The target is the helical bundle domain of an SRP54-type signal recognition particle protein from an unclassified Candidatus Omnitrophota bacterium. Its site was a largely helical face, with exposed phenylalanines bordered by polar and charged side chains. The binder was a 119-residue nanobody, numbered sequentially along the chain rather than by an antibody scheme.

Target: MGEVTIDFLREKLKLFLRESEVEEVLNKVISSAGLAKKESYSGEEVGKIVEAMIAEGSFVEFVGRNIRARLLLEK

Starting nanobody: QVKLEESGGGLVQAGRSLRLSCAASEHENPPRFVGWFRQAPGKERESVAVIIVEDDWFSYADSVKGRFTISRDNAKKTLYLQMNSLKPEDTAVYYCAAVGPTDPFEFSWGQGTQVTVSS

Predicted complex (target, then binder):
């Protein structure tokens, strides 16, 4: 599997970011990953988004590291 | 299941320090602590400090950098937040969070400890 919805990404960012920041950050990391905004992403695409999250640093990096850890546990 | 208990809050004057503790119980292994969060009246909850123990990695909110330090003691199953140079803006209920062994986003929260900083 490995597919992840944009709603999943948004919900995990909400755990750590102010509500006003969530959509801006989400758009930034998707764009930095070289992807269009869409409803779901393949495992390969999620990997690119996670790399962009890690490059963002701070609490966004924390989210990315934890998404990566979760995907590895599902393997 | 992780059970968490925060302590160390109280009323202090601005410029003083407090140390918060978050004790975990009911695990044979050290818990996977997430970090510290806070919520002031009329505001949304915000992240204060987060930790990934396995990576010795930490991050802080900009508003507390240089003043607050997150740490843990695995033997005591305790997460700490050292809060120096406290400001009235730090007034909030402080919460710690941890995750169980299976899902890194399934948080257990403590009940919170009140920190009130008077000017």
């Amino acid at each position: 599997m490995g597919e992840v919805t944009i709603d999943f990404l948004r919900e995990k960012l909400k755990l750590f970011l102010r509500e006003s920041e969530v959509e801006e950050v989400l758009n930034k990391v998707i764009s930095s990953a070289g992807l269009a905004k869409k409803e779901s992403y393949s495992g390969e695409e999620v990997g690119k988004i996670v790399e962009a999250m890690i490059a963002e640093g701070s609490f966004v990096e924390f989210v990315g590291r934890n998404i990566r850890a979760r995907l590895l546990l599902e393997k | 299941q992780v059970k968490l208990e925060e302590s160390g809050g109280g009323l202090v004057q601005a410029g003083r320090s407090l140390r918060l503790s978050c004790a975990a119980s009911e695990h044979e292994n050290p818990p996977r602590f997430v970090g510290w969060f806070r919520q002031a009246p009329g505001k949304e909850r915000e992240s204060v400090a987060v930790i990934i123990v396995e990576d010795d990695w930490f991050s802080y909110a900009d508003s507390v950098k240089g003043r607050f330090t997150i740490s843990r003691d695995n033997a005591k199953k305790t997460l700490y937040l050292q809060m120096n140079s406290l400001k009235p803006e730090d007034t909030a209920v402080y919460y710690c969070a941890a995750v169980g062994p299976t899902d890194p986003f399934e948080f257990s929260w403590g009940q919170g400890t009140q920190v009130t900083v008077s000017s």

Every structure and binding outcome here was computed, not measured.

Initially, the nanobody's V34, F37, V50 and F107 surrounded target F16. CDR2 covered target F62 and R65, with binder D55 forming a salt bridge to the latter, while CDR3 reached target K12, N66 and R70. Each round altered the parent, the best design up to that point.

## Round 1: W57 and F105

W57→S replaced a ring that lay against target E61, F62 and R65 and hydrogen-bonded to E61. F105→P replaced one touching target K12, N66 and I67. Against the parent, predicted binding was far weaker. The nanobody docked differently, S57 grazing target L73 and P105 meeting target F16 and F59, probably because two broad contact surfaces had gone at once.

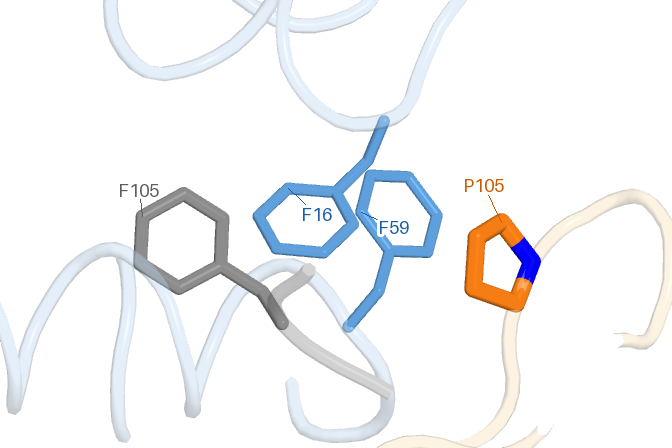
F105→P near target F16 and F59, with the old binder laid onto the new pose (old side chain gray, new orange, target residues blue). These views use one predicted model apiece and draw its polar contacts as dashes; the description keeps to bonds found in a majority of the models.

## Round 2: P104 and F107

P104→R altered a contact with target N66 and R70, and F107→P one with target L15 and F16. These CDR3 substitutions greatly weakened modelled binding. No reliable pose emerged. Arginine may have been repelled by target R70, and moving a proline could have reshaped the loop.

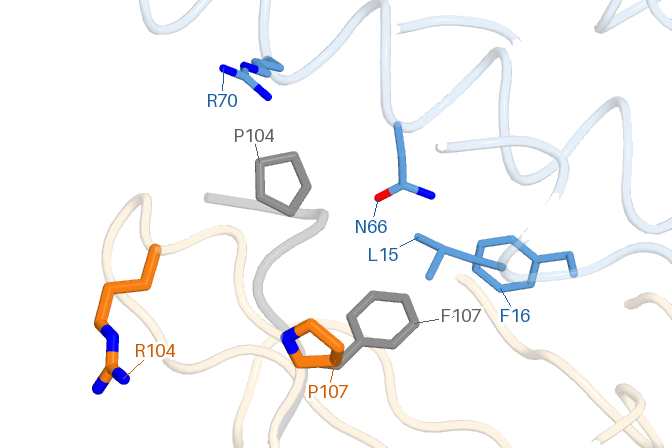
P104→R and F107→P, overlaid on the parent's pose beside target L15, F16, N66 and R70.

## Round 3: I51 and F107

I51→V shortened a residue that only brushed target F62, while F107→S removed the ring against target L15 and F16. The pair severely compromised predicted affinity. Docking became uncertain, plausibly because serine could not cover that hydrophobic patch.

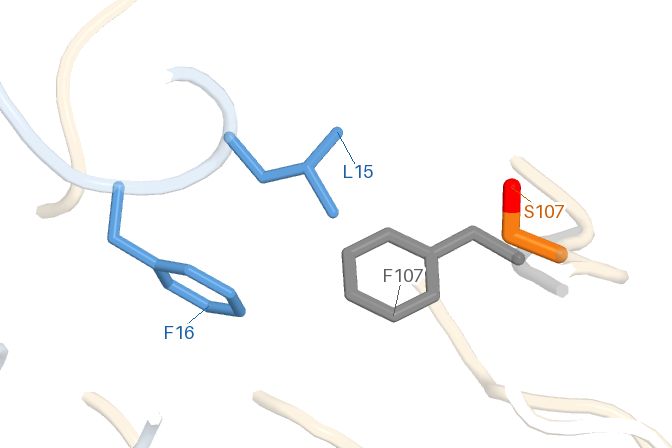
F107→S, overlaid on the parent's pose beside target L15 and F16.

## Round 4: W57 and P104

W57→S, at target E61, F62 and R65, was combined with P104→R, at target N66 and R70. The computed effect was a large reduction in binding. The model found no convincing arrangement, perhaps because both CDR2 and CDR3 had been disturbed.

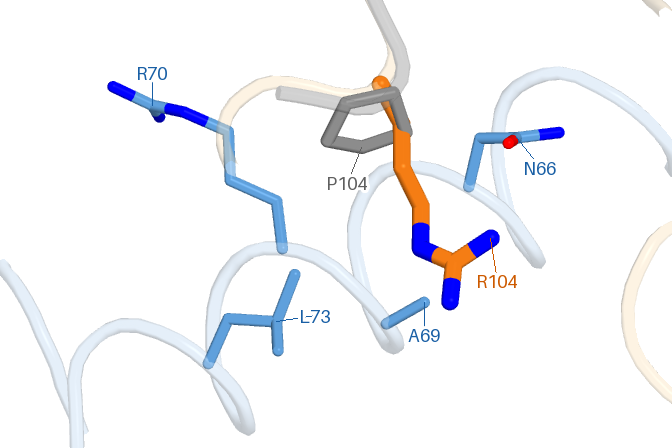
P104→R with target N66, A69, R70 and L73.

## Round 5: V50 and S59

V50→R changed a valine nestled among target F16, F59 and F62, and S59→K a serine against target S58. Predicted binding was much weaker than the parent's. The complex could not be placed reliably, and burying a long, charged side chain among aromatic rings was a likely cost.

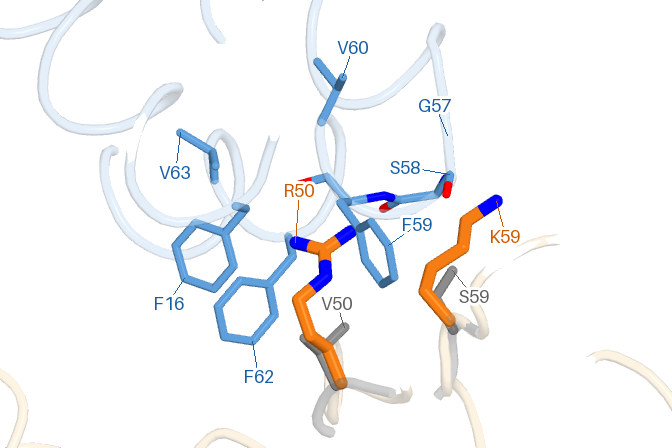
V50→R and S59→K, overlaid on the parent's pose with target F16, F62, V63 and the G57–V60 stretch.

## Round 6: V50 and F107

V50→I enlarged the residue among the target's phenylalanines, and F107→A trimmed the one against target L15 and F16. Together they sharply weakened modelled binding. No dependable pose remained. Both residues had bordered target F16, so a poorer fit around that ring may explain it.

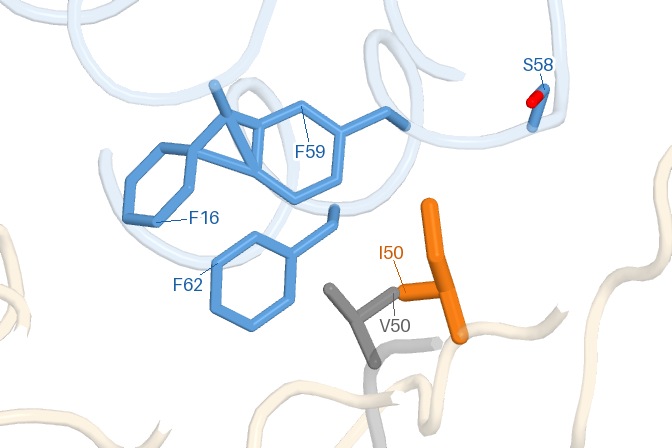
V50→I with target F16, S58, F59 and F62.

## Round 7: I51 and F105

I51→R changed a marginal contact with target F62, and F105→E put an acid where a ring had met target K12, N66 and I67. Predicted affinity suffered badly. R51 still only grazed F62, while E105 lay against target F8 and K12. Binder E44 gained hydrogen bonds to target S20, but V34 left F62, and the D55 salt bridge and W57 hydrogen bond disappeared, suggesting that CDR2 had loosened.

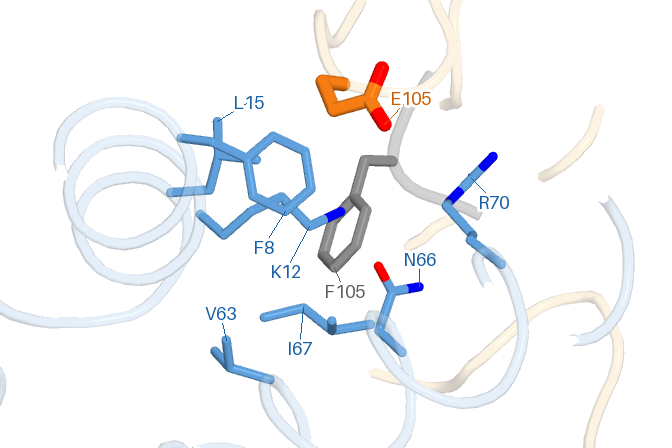
F105→E with target F8, K12, L15, V63, N66, I67 and R70.

## Round 8: I52 and S59

I52→L reshaped a contact with target F62 and R65, and S59→P one with target S58. The modelled effect was a reduction in binding. L52 kept only F62, while P59 touched target S58 and F59. Binder W57 gained contact with S58 but lost its hydrogen bond, and P104 left target R70. Small shape changes in CDR2 apparently spread across the interface.

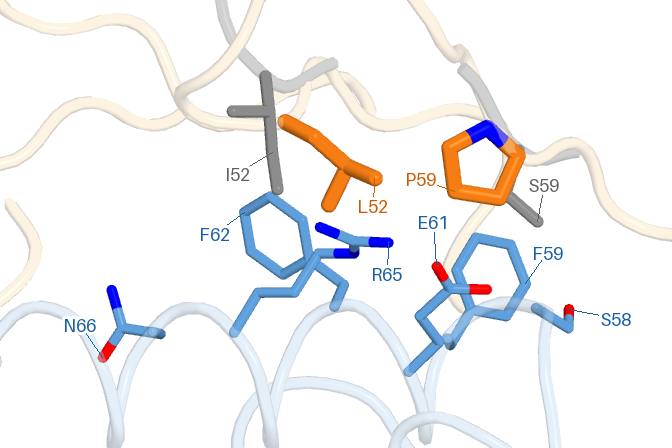
I52→L and S59→P with target S58, F59, E61, F62, R65 and N66.

## Round 9: S59 and P104

S59→Y added bulk beside target S58, and P104→E replaced the proline against target N66 and R70. Relative to the parent, computed binding was far weaker. The pose was unresolved. Glutamate might have paired with R70, but crowding by tyrosine or lost loop rigidity could have outweighed that.

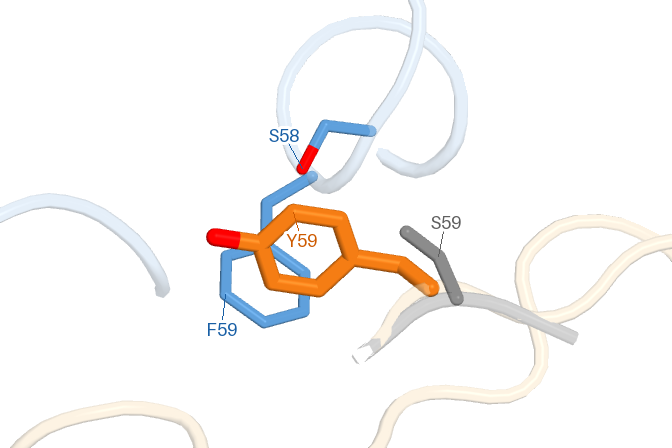
S59→Y, overlaid on the parent's pose beside target S58 and F59.

## Round 10: V50 and P104

V50→P introduced proline opposite the target's phenylalanines, while P104→V removed it from beside target N66 and R70. These CDR2 and CDR3 substitutions greatly weakened predicted binding. No trustworthy complex resulted, possibly because both altered the backbone's preferred shape.

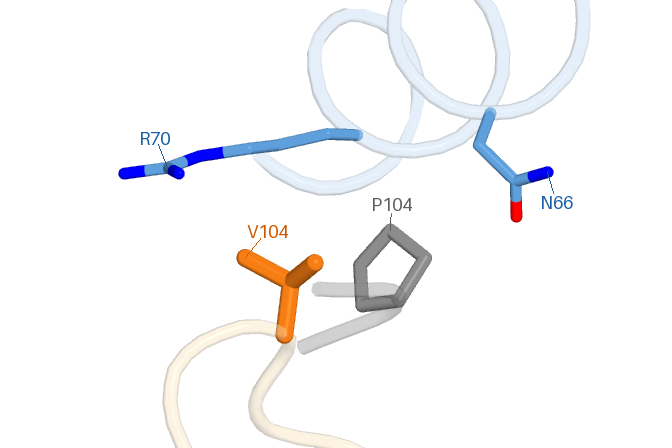
P104→V, overlaid on the parent's pose beside target N66 and R70.

## Round 11: I52 and F105

I52→R changed the contact with target F62 and R65, and F105→P that with target K12, N66 and I67. The combination severely compromised modelled affinity. Docking was indeterminate; a positive charge facing R65 and a newly constrained CDR3 were both plausible causes.

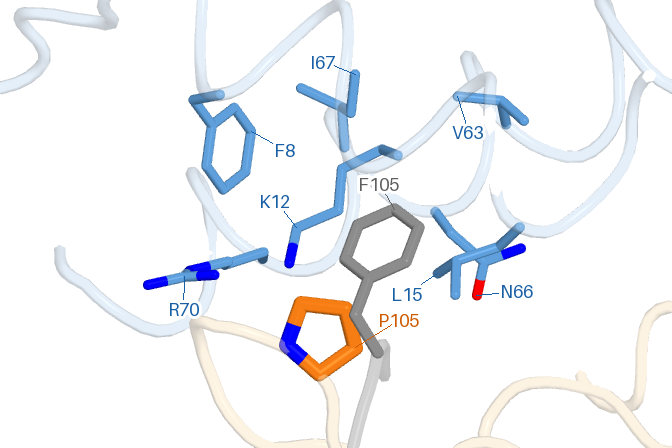
F105→P, overlaid on the parent's pose with target F8, K12, L15, V63, N66, I67 and R70.

## Round 12: W57 and F105

W57→S and F105→S exchanged the rings at target E61, F62 and R65 and at target K12, N66 and I67 for small hydroxyl side chains. The predicted effect was a steep loss of binding. The nanobody found no clear position, presumably for lack of nonpolar surface.

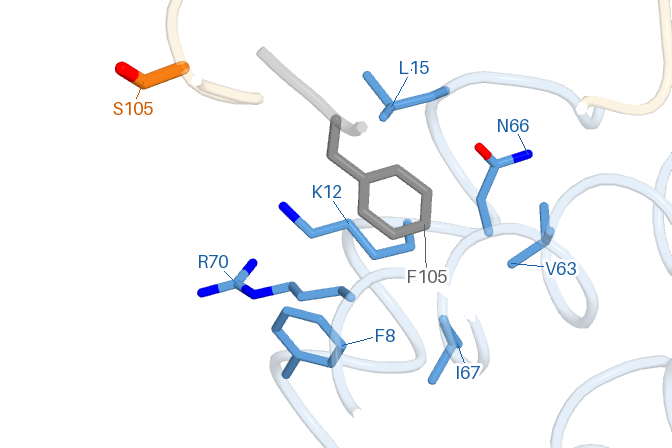
F105→S, overlaid on the parent's pose with target F8, K12, L15, V63, N66, I67 and R70.

## Round 13: F105 and F107

F105→Y added a hydroxyl near target K12, N66 and I67, and F107→L put an aliphatic side chain against target L15 and F16. Computed binding was far weaker than the parent's. There was no reliable pose to explain why such conservative changes cost so much.

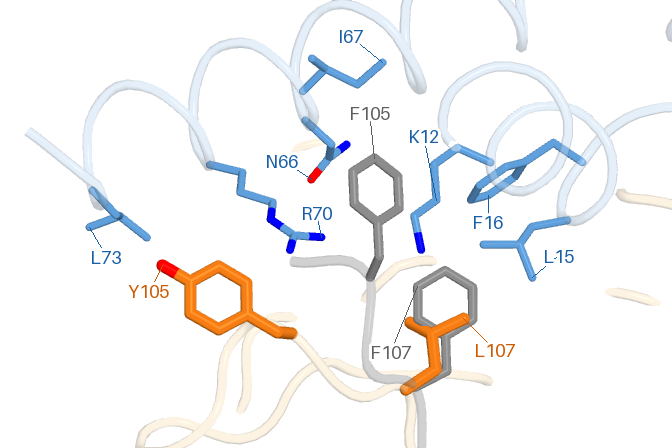
F105→Y and F107→L, overlaid on the parent's pose with target K12, L15, F16, N66, I67, R70 and L73.

## Round 14: W57 and D103

W57→V shrank the residue covering target E61, F62 and R65, and D103→Q neutralized one that grazed target R70. This pairing weakened predicted binding. The nanobody adopted another pose, with neither new residue consistently touching the target. Valine probably lacked tryptophan's reach, and it had no side-chain hydrogen-bond donor.

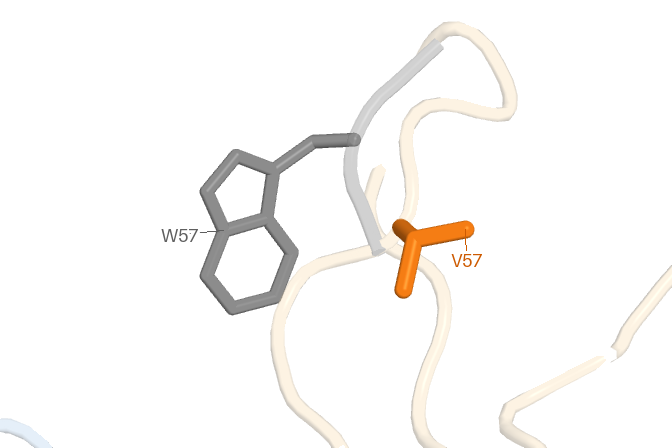
W57→V, with the old binder laid onto the new pose and no target residue close enough to draw.

## Round 15: V50 and I52

V50→T and I52→Q made polar two residues that shared target F62. They badly compromised modelled affinity. No credible docking was found, consistent with the target's aromatic patch preferring hydrocarbon neighbours.

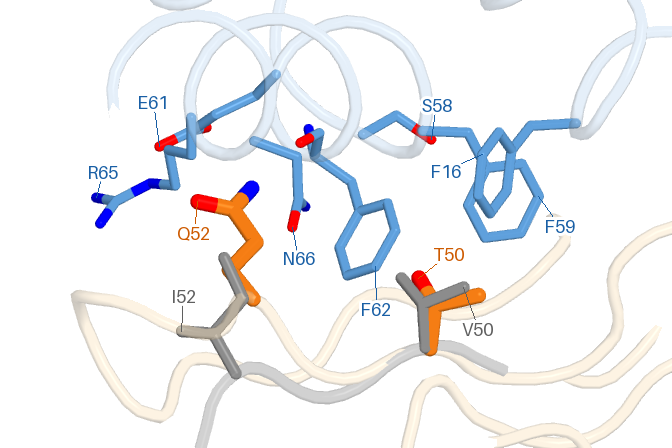
V50→T and I52→Q, overlaid on the parent's pose with target F16, S58, F59, E61, F62, R65 and N66.

## Round 16: V34 and W57

V34→Y enlarged a residue against target F16 and F62, while W57→N shrank the one over target E61, F62 and R65. The computed effect was a large reduction in binding. The pose was uncertain, perhaps through crowding in one place and lost coverage in the other.

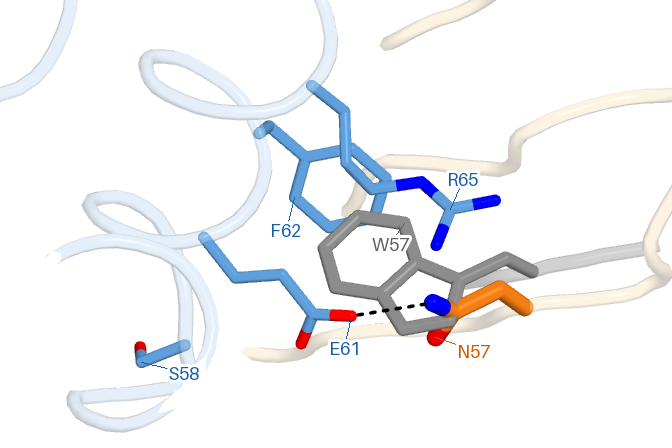
W57→N with target S58, E61, F62 and R65.

## Round 17: T102 and F105

T102→W enlarged a residue that only skimmed target L73, and F105→I replaced the ring at target K12, N66 and I67. Against the parent, predicted binding was stronger, and this became the new parent.

The pose shifted. W102 lay against target R70, L73 and E74, its backbone hydrogen-bonding to R70, while I105 made no persistent contact. Binder F33 settled onto target F62, R65 and N66, as V34 withdrew from target F16 and F62 and E44 lost its hydrogen bond to the target's E19 backbone. The new packing probably outweighed those losses, though neither substitution was tested alone.

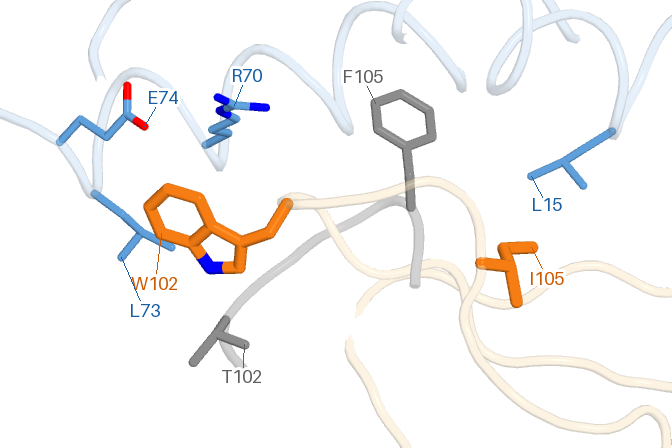
T102→W and F105→I near target L15, R70, L73 and E74, with the old binder laid onto the new pose.

## Round 18: F33 and D103

F33→N replaced the ring now spanning target F62, R65, N66 and A69, and D103→G removed a side chain brushing target F8 and K12. These CDR1 and CDR3 substitutions greatly weakened modelled binding. N33 touched F62 and hydrogen-bonded to N66, while G103 grazed target K12 and R70. Binder E44 regained its hydrogen bond, but S47 lost one to the target's L15 backbone and W102 left target E74. Reduced aromatic coverage and a floppier CDR3 may both have contributed.

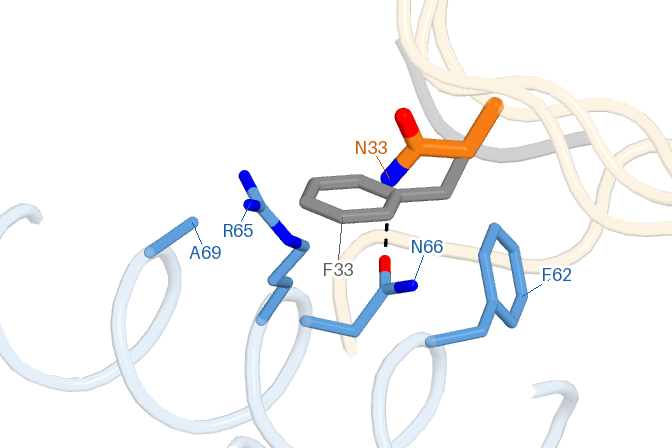
F33→N with target F62, R65, N66 and A69.

## Round 19: V34 and V99

V34→M lengthened a residue by then scarcely touching target F62. V99→S changed one that lay against target F16 and F62, its backbone hydrogen-bonded to target N66. The pair boosted predicted affinity and was kept.

M34 remained marginal, and S99 had no lasting target contact. The pose shifted again: binder D103 gained packing and a salt bridge with target R70, and the P104 backbone hydrogen-bonded to N66, while S47 and V50 lost packing against F16. The benefit therefore seemed indirect, perhaps from CDR3 reseating.

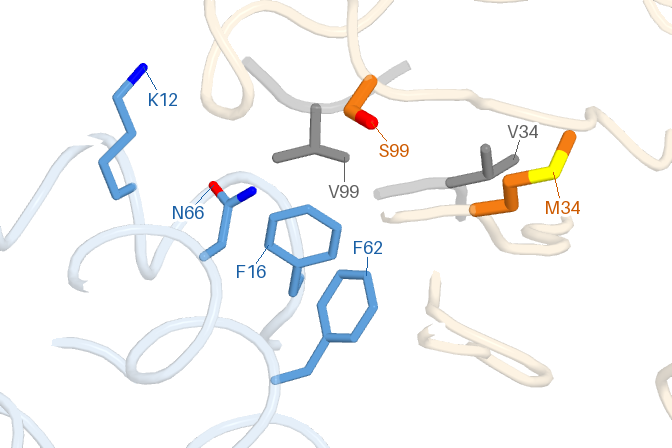
V34→M and V99→S with target K12, F16, F62 and N66.

## The resulting design

The best design carried V34→M, V99→S, T102→W and F105→I. It had a confidently modelled interface and was predicted to bind far better than the start.

Final nanobody: QVKLEESGGGLVQAGRSLRLSCAASEHENPPRFMGWFRQAPGKERESVAVIIVEDDWFSYADSVKGRFTISRDNAKKTLYLQMNSLKPEDTAVYYCAASGPWDPIEFSWGQGTQVTVSS

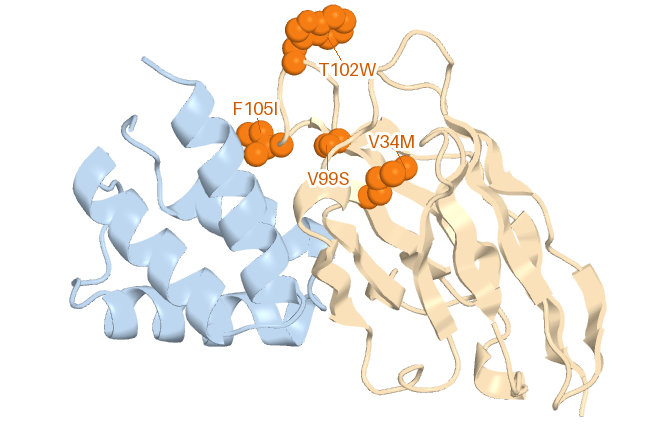
The final complex, with the target pale blue, the binder pale orange and side chains differing from the start as orange spheres.

## What the target wants

The predictions favor hydrophobic cover for target F16, F59 and F62, supplied by binder F33, F37, V50, I52, W57 and F107. That meant rings at 33, 57 and 107, and branched aliphatic side chains at 50 and 52. Every variant replacing one of these five fared worse, although substitutions always came in pairs, so individual blame remains uncertain.

Around that core, the models favor acids at binder 55 and 103 facing target R65 and R70, tryptophan's hydrogen bond to target E61, a small serine at binder 59, and proline at 104. Binder 105 did not need a ring: isoleucine ended up against target F8, K12, N66 and R70. M34, S99 and W102 were not among the final principal contacts and may instead have influenced how the nanobody sat.

The predictions argue against putting charged or polar groups into the aromatic patch, placing arginine opposite the target's arginines, and adding or removing prolines at the interface.